# Mutating an antibody Fv against a Bacillaceae HTH domain protein

The target was an HTH domain protein from Bacillaceae: MMRTKMRQQREKLNLSQQKVADTAGLTRVNYSSIERGRTEPNIEQMIAIAKALKVTPDVNFFEDFCDVSYQNPEEVI

The starting Fv had heavy (HC) and light (LC) chains, each numbered sequentially: VH: EVQLVQSGAEVKKPGASVKVSCKASGYTFTTFVMHWVRQAPGQGLEWIGYINPKTGRTTYRRKFQGRVTMTADTSTSTVYMELSSLRSEDTAVYYCARFSNNPNVDGIAYWGQGTLVTVSS VL: DVQVTQSPSSLSASVGDRVTITCRSSQSLREGDEYDALSWYLHKPGKAPQLLIYEATNRLSGVPDRFSGSGSGTDFTLTISSLQPEDFATYYCQQDYSTPFTFGQGTKVEIK

Structure prediction before any mutation:
């Protein structure tokens, strides 16, 4: 359940986890937890990470694919 | 505070199934994956697998593939682990466990109290 | 699968002793040259396991500083600098580099 697209993009940009985390306003450990699929990022974290990785925020970028009924739609509410 | 409270001890015969529950509180249930780990008598800790409660996705250790099913009920903040075709070597204490989401910590920091499952003829 | 193997399987020690437990991985646990995906746990009978060290060297808040983790790649060490009465327990290393996550077989630390 690793977020493979997220890791691949970071490696493509030749960035360390620490550099992405610093840019996104996260700790490296928190970033690692998200990248490795251990925690779900909230909307603010997704936007900050997408900006740091030079991608448009979208659910497919952060998804390791939901094989079950559905994900929580949003945390904005 | 984070709490993981498991269902009570079970005694089963070989060939039966057991379903252990783990009720989570003190955090947003869908934010963290839930692990299951067991310890048979006189043995070390053994990772069984985990479930993402948000997506329902699971990853199982291969030796349990086909015998274990993990599910999550978000309305009750409860994870279940069902193990079928029980054998005597499945006798163990079963733990649900969660990784830390402290921004400075990684690793399995929160554990349930454990559920003893005894498989005997 | 990644295997981790501990040494010794058990040891006897006195209060105040320096205790060293090793953990060896079948492949490198190093991620991106930034950290090692190796944790150490303490486990007492009748209690849940307790996380001590994460990413090989980082002590969890509230864990006494007599516990330290070291090593990188494939070879890791947990050191207890001055053993206390509450430290008699079984210790496990665990890799979380890749699934299946695996624990070492454990090291039982007993009072002499």
């Amino acid at each position: 359940m690793m977020r493979t697209k997220m890791r691949q993009q970071r490696e493509k940009l030749n960035l360390s986890q620490q550099k992405v985390a610093d840019t996104a306003g996260l700790t490296r450990v928190n970033y690692s937890s998200i990248e490795r699929g251990r925690t779900e990022p909230n909307i603010e974290q997704m936007i900050a990470i997408a900006k740091a990785l030079k991608v448009t925020p979208d659910v497919n970028f952060f998804e390791d694919f939901c094989d079950v009924s559905y994900q929580n739609p949003e945390e904005v509410i | 505070e984070v709490q993981l409270v498991q269902s009570g001890a079970e005694v089963k015969k070989p060939g039966a199934s057991v379903k252990v529950s783990c009720k989570a509180s003190g955090y947003t249930f869908t934010t963290f994956v839930m692990h299951w780990v067991r310890q048979a008598p006189g043995q070390g800790l053994e990772w069984i697998g985990y479930i993402n409660p948000k997506t329902g996705r699971t990853t199982y250790r291969r030796k349990f593939q086909g015998r274990v099913t993990m599910t999550a009920d978000t309305s009750t903040s409860t994870v279940y682990m069902e193990l079928s075709s029980l054998r005597s070597e499945d006798t163990a204490v079963y733990y649900c466990a969660r990784f830390s989401n402290n921004p400075n910590v990684d690793g399995i920091a929160y554990w349930g109290q454990g559920t003893l499952v005894t498989v005997s003829s | 699968d990644v295997q981790v193997t501990q040494s010794p399987s058990s040891l006897s020690a006195s209060v105040g002793d320096r205790v060293t437990i090793t953990c060896r991985s079948s492949q490198s646990l190093r991620e991106g040259d930034e950290y090692d995906a190796l944790s150490w746990y303490l486990h007492k009978p009748g209690k849940a396991p307790q996380l001590l060290i994460y990413e090989a060297t980082n002590r969890l808040s509230g864990v006494p500083d007599r516990f330290s983790g070291s090593g990188s790649g494939t070879d890791f060490t947990l050191t207890i600098s001055s053993l206390q009465p509450e430290d008699f327990a079984t210790y496990y290393c665990q890799q979380d580099y890749s699934t299946p996550f695996t624990f070492g077989q454990g090291t039982k630390v007993e009072i002499k």

All structures and binding effects described here were predicted by computation, and none was measured.

1. The first mutant was HC F32Y/N52T. HC Phe32 lay against target Thr39, while HC Asn52 touched target Met1 and hydrogen-bonded to Glu40. It ranked about level with the starting design, which remained the reference. The tyrosine kept the Thr39 contact, but the threonine only grazed Glu40 and the binding pose shifted.

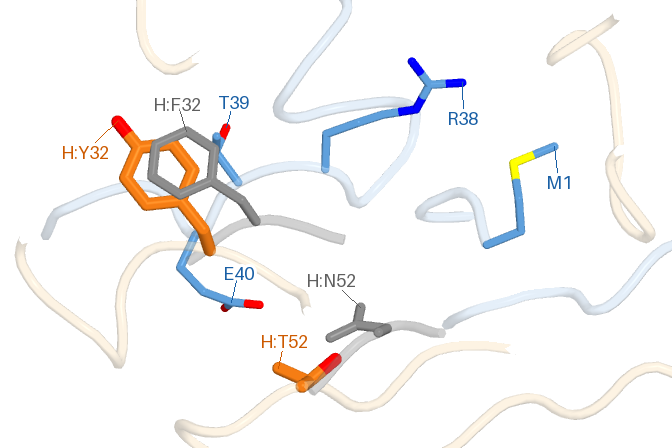
HC F32Y/N52T near target Met1, Thr39 and Glu40, with old side chains gray, new ones orange and target residues blue. Here and below, any dashes link polar atoms that lie close in one sampled model; the text goes by what most predictions agree on, which may be fewer bonds.

2. In LC E31Y/T99E, the original glutamate paired with target Arg7 but sat near Glu11, and the threonine had no stable contact. The modelled interaction got stronger, making this the reference. LC Tyr31 met target Gln17 and Arg36 and hydrogen-bonded to Glu35, while LC Glu99 brushed Met1. Relief of charge repulsion may have helped, but neither mutation was tested alone.

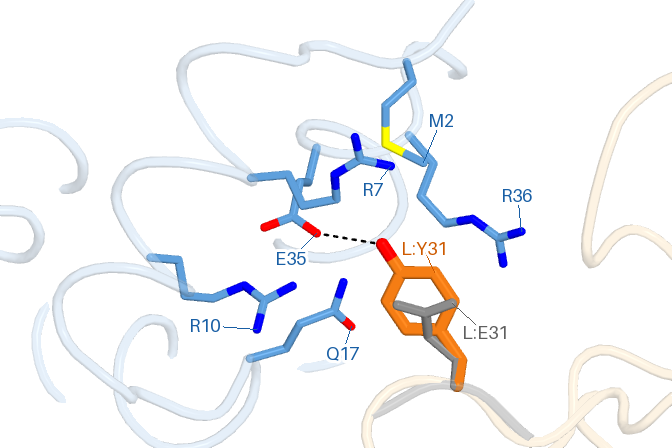
LC E31Y with target Arg7, Gln17, Glu35 and Arg36.

3. HC D106I replaced a CDR-H3 aspartate that formed a salt bridge with target Arg38. The mutant ranked far worse and could not be placed reliably. A branched, nonpolar side chain may fit poorly beside that arginine.

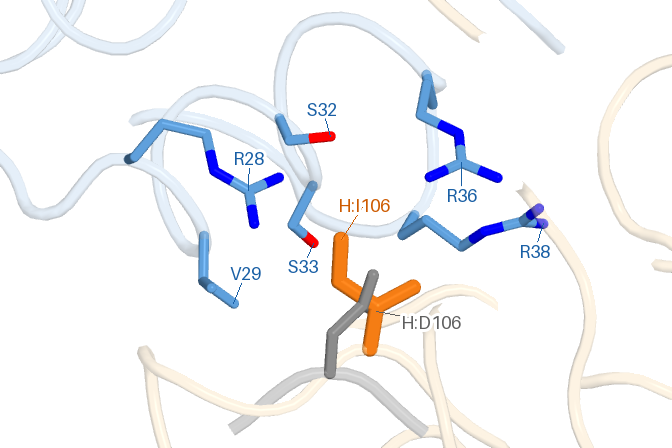
HC D106I with target Val29, Arg36 and Arg38.

4. HC P103R changed a proline that touched target Asn30 and made backbone hydrogen bonds to it and Thr27. The mutation was predicted to be harmless, but was not kept. Arginine retained the Thr27 bond and leaned on that residue, perhaps offsetting the lost Asn30 contacts.

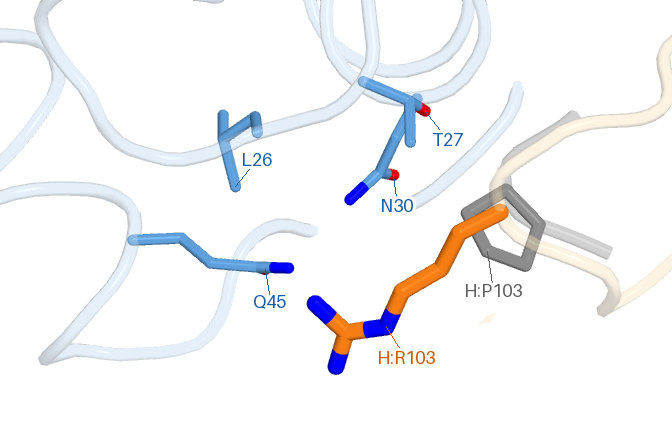
HC P103R with target Thr27 and Asn30.

5. HC N104Q/V105A with LC A37Y altered residues that only skimmed the target, the HC pair around Val29 and the LC alanine at Arg36. The calculation strongly disfavored this mutant and found no dependable binding arrangement. Crowding by the tyrosine was one possible cause.

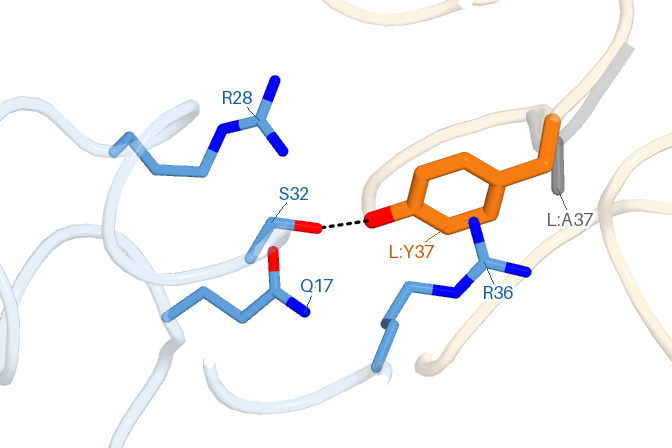
LC A37Y with target Ser32 and Arg36.

6. Next came HC T31R with LC Y31W/A37E. The threonine shared a backbone hydrogen bond with target Glu40, the tyrosine contacted Gln17, Glu35 and Arg36, and the alanine grazed Arg36. The modelled interaction got weaker. LC Glu37 paired with target Arg36 and Arg38, but the pose moved and LC Asp96 lost its Arg36 salt bridge, suggesting that the two carboxylates competed.

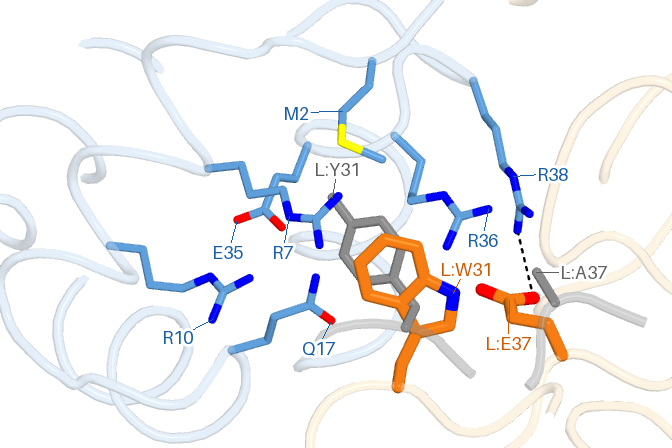
LC Y31W/A37E with target Met2, Arg36 and Arg38.

7. HC P103D returned to the proline beside target Thr27 and Asn30. This mutation was expected to enhance affinity and entered the reference. The aspartate had no lasting target contact, so direct contacts did not explain the gain. Replacing a rigid proline may have let CDR-H3 settle differently, and HC Phe99 now reached target Ser33.

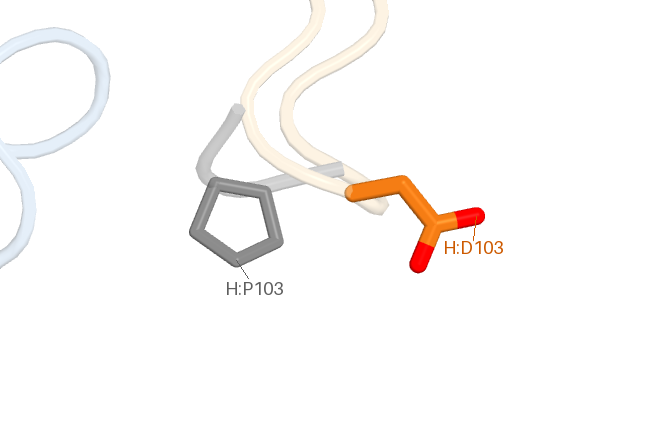
HC P103D, with the old binder laid onto the new pose and no target residue close enough to draw.

8. HC T30D/T31R with LC E34A changed two threonines by target Glu40 and a glutamate that hydrogen-bonded to the backbone of target Gln17 and Gln18. The combination was predicted to be very harmful. HC Arg31 preserved the Glu40 backbone bond, whereas LC Ala34 lost touch with the target, plausibly removing an anchor for CDR-L1.

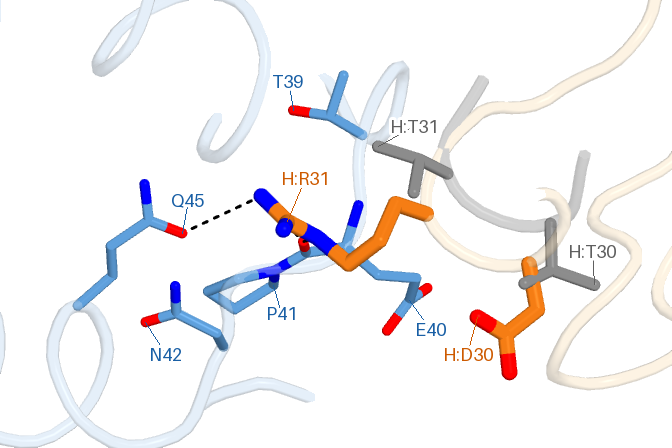
HC T30D/T31R with target Glu40 and Asn42.

9. In HC T31H/R57F/N104M, the threonine bonded to target Glu40, the arginine rested on Phe65 and Cys66, and the asparagine hydrogen-bonded to Thr27 and touched Val29. The ranking fell sharply. Histidine kept the backbone bond, but phenylalanine lay against target Met1 and methionine lost the Thr27 bond. Either of those changes could have contributed.

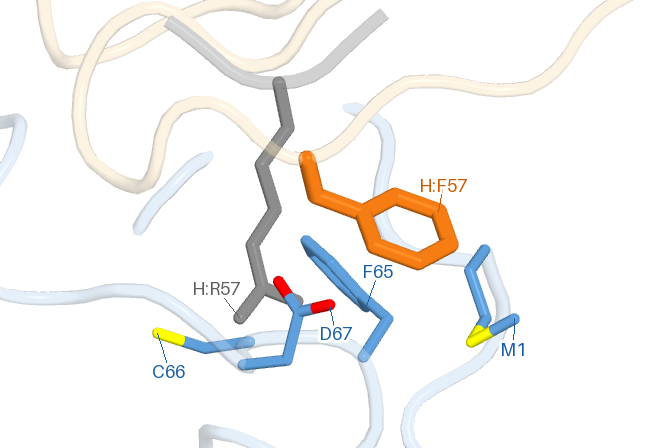
HC R57F with target Met1, Phe65 and Cys66.

10. HC N52F/N101D with LC Y35H replaced hydrogen-bond partners of target Glu40, Asn30, and both Gln17 and Arg36, respectively. This mutant ranked far below the reference, and its placement was uncertain. Disturbing three polar sites together may have been too much.

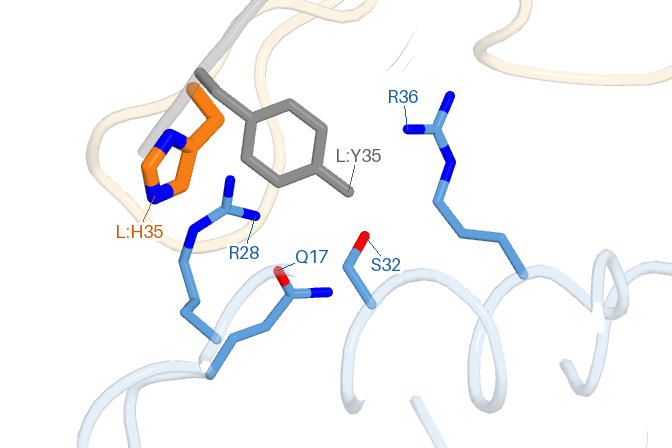
LC Y35H with target Gln17, Arg28 and Arg36.

11. HC N104T/D106A changed the asparagine bonded to target Thr27 and the aspartate paired with Arg38, both also touching Val29. Predicted affinity was essentially unchanged, and the reference stayed. Both new residues made only glancing contacts. The salt bridge thus appeared dispensable here, suggesting that isoleucine's nonpolar bulk had been the trouble in mutant 3.

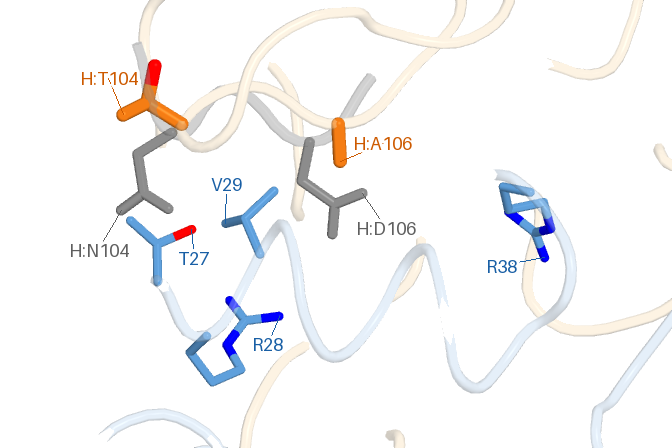
HC N104T/D106A with target Thr27, Val29 and Arg38.

12. HC T31N with LC E55Y altered the backbone partner of target Glu40 and a CDR-L2 glutamate salt-bridged to target Arg28. The modelled interaction became much weaker. The Glu40 bond survived, but tyrosine only brushed Arg28, and CDR-L3 lost backbone bonds to target Arg36 and Arg38. Losing the charge pair was the likelier cause.

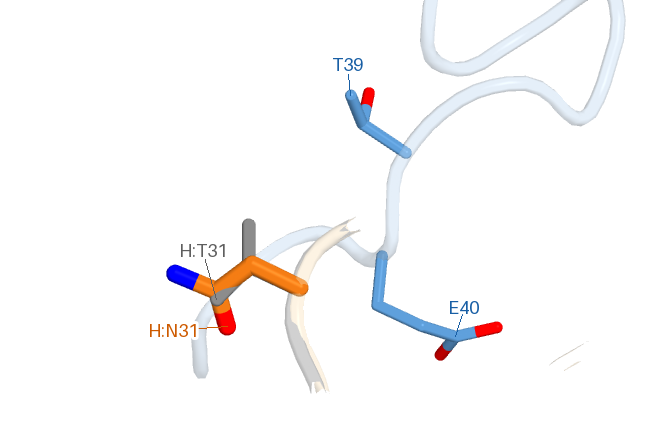
HC T31N with target Thr39 and Glu40.

13. HC T31N/D106E with LC E34D made conservative swaps at residues bonded to target Glu40, Arg38, and the Gln17 and Gln18 backbone, respectively. Together they were expected to reduce affinity greatly. All those bonds persisted, so the contacts offered little explanation, although the altered carboxylate reach might have strained the fit.

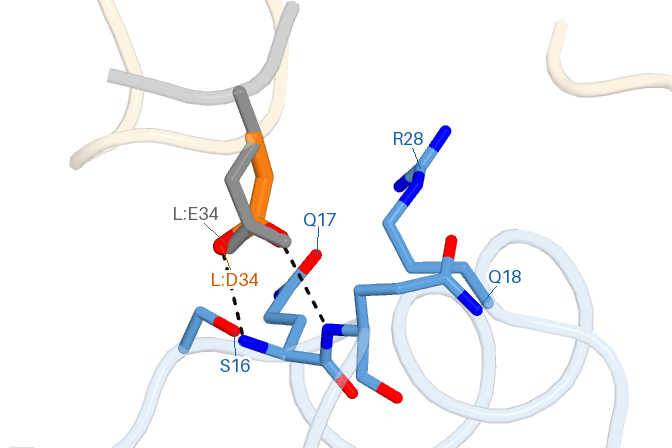
LC E34D with target Ser16, Gln17, Gln18 and Arg28.

14. HC R57S shortened the CDR-H2 arginine lying on target Phe65 and Cys66. The calculation disfavored it. Serine held no persistent contact, which suggested that this position needed a long side chain to reach the target.

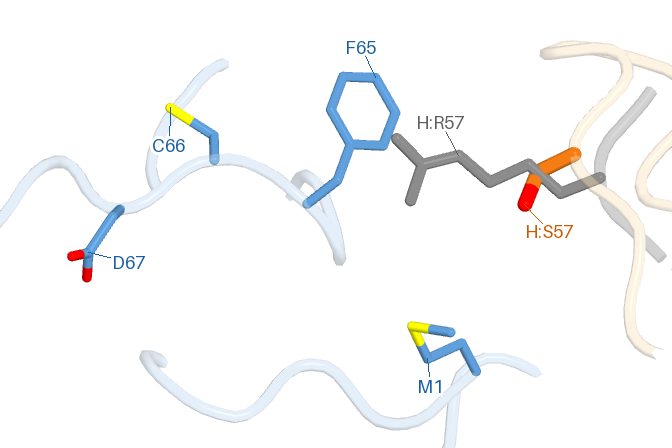
HC R57S with target Phe65 and Cys66.

15. LC Y31F/Y97F removed two hydroxyls. In the reference, LC Tyr31 touched target Arg7, Gln17 and Arg36, and the LC Tyr97 backbone bonded to Arg36. The mutant ranked worse. That backbone bond remained, but LC Phe31 touched only Arg36, perhaps because a bare ring suited this polar patch less well.

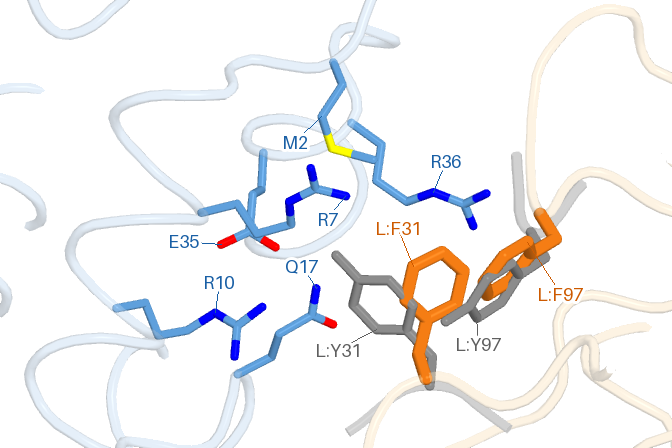
LC Y31F/Y97F with target Arg7, Gln17 and Arg36.

16. HC F32L with LC Y31E replaced the phenylalanine on target Thr39 and the tyrosine on Arg7, Gln17 and Arg36. The pair was predicted to be harmful. Leucine still met Thr39, and the restored glutamate paired with Arg7 but sat near target Glu35. That repulsion, or losing the HC aromatic ring, may have been responsible.

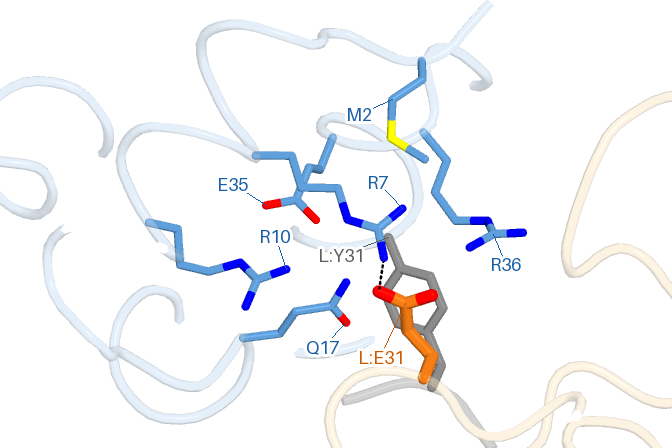
LC Y31E with target Arg7, Glu35 and Arg36.

17. HC V33T with LC Y31E/F101Y changed that same tyrosine, a valine that touched target Arg38 and bonded to its backbone, and a phenylalanine that grazed Arg38. The calculation favored this mutant, which became the reference. HC Thr33 kept the valine's contacts, LC Glu31 paired with target Arg7, and LC Tyr101 pressed against Arg38 and hydrogen-bonded to it. HC Asp106 also gained a salt bridge to target Arg36. A more polar pocket for Arg38 plausibly helped, though no mutation was isolated.

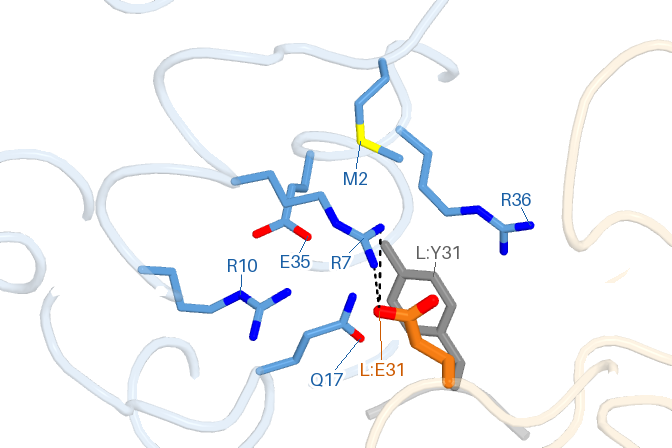
LC Y31E with target Arg7, Gln17 and Arg36.

18. HC D106L with LC D96Y/E99V removed three carboxylates. Both aspartates paired with target Arg36 and Arg38, and the glutamate bonded to the Met1 backbone. The modelled interaction got far weaker. Leucine kept only the contact with target Val29, while tyrosine and valine scarcely reached the target. Stripping so much negative charge from around the two arginines was the probable cause.

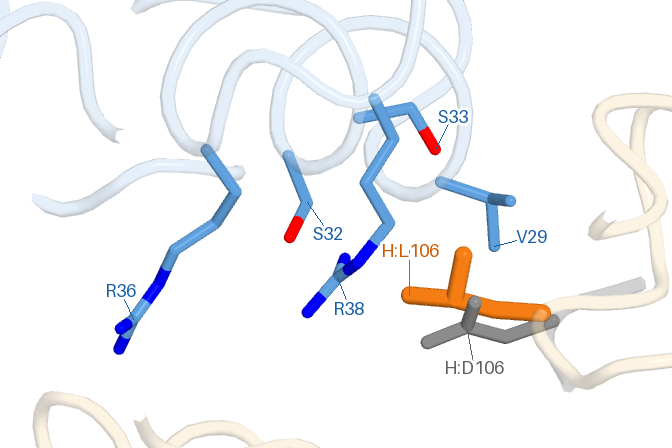
HC D106L with target Val29, Arg36 and Arg38.

The best design was mutant 17, which ranked far better than the start and had a confidently predicted interface. It carried HC V33T/P103D and LC T99E/F101Y, with LC position 31 back at glutamate: VH: EVQLVQSGAEVKKPGASVKVSCKASGYTFTTFTMHWVRQAPGQGLEWIGYINPKTGRTTYRRKFQGRVTMTADTSTSTVYMELSSLRSEDTAVYYCARFSNNDNVDGIAYWGQGTLVTVSS VL: DVQVTQSPSSLSASVGDRVTITCRSSQSLREGDEYDALSWYLHKPGKAPQLLIYEATNRLSGVPDRFSGSGSGTDFTLTISSLQPEDFATYYCQQDYSEPYTFGQGTKVEIK

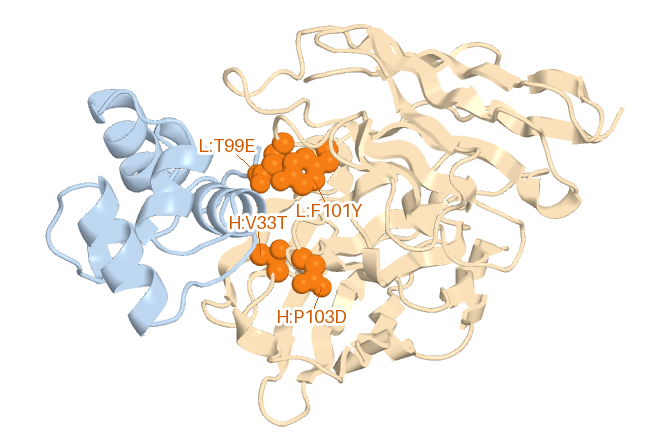
The final complex, with the target pale blue, the binder pale orange and side chains that differ from the start as orange spheres.

Overall, the predictions favored an acidic, polar surface facing the target's arginines. Target Arg38 sat among HC Thr33, HC Phe99 and LC Tyr101, while LC Asp96 and HC Asp106 paired with both it and Arg36. Glutamates suited LC positions 55 and 34, meeting target Arg28 and the Gln17 and Gln18 backbone, whereas the choice of glutamate or tyrosine at LC position 31 depended on the accompanying mutations. Target Glu40 was held by HC Asn52, HC Lys54 and the HC Thr31 backbone.

Single mutations supported aspartate over proline at HC position 103, arginine over serine at HC position 57, and avoiding nonpolar bulk at HC position 106. Less directly, the combined mutants argued against removing the carboxylates at LC positions 34, 55 and 96, or enlarging LC Ala37.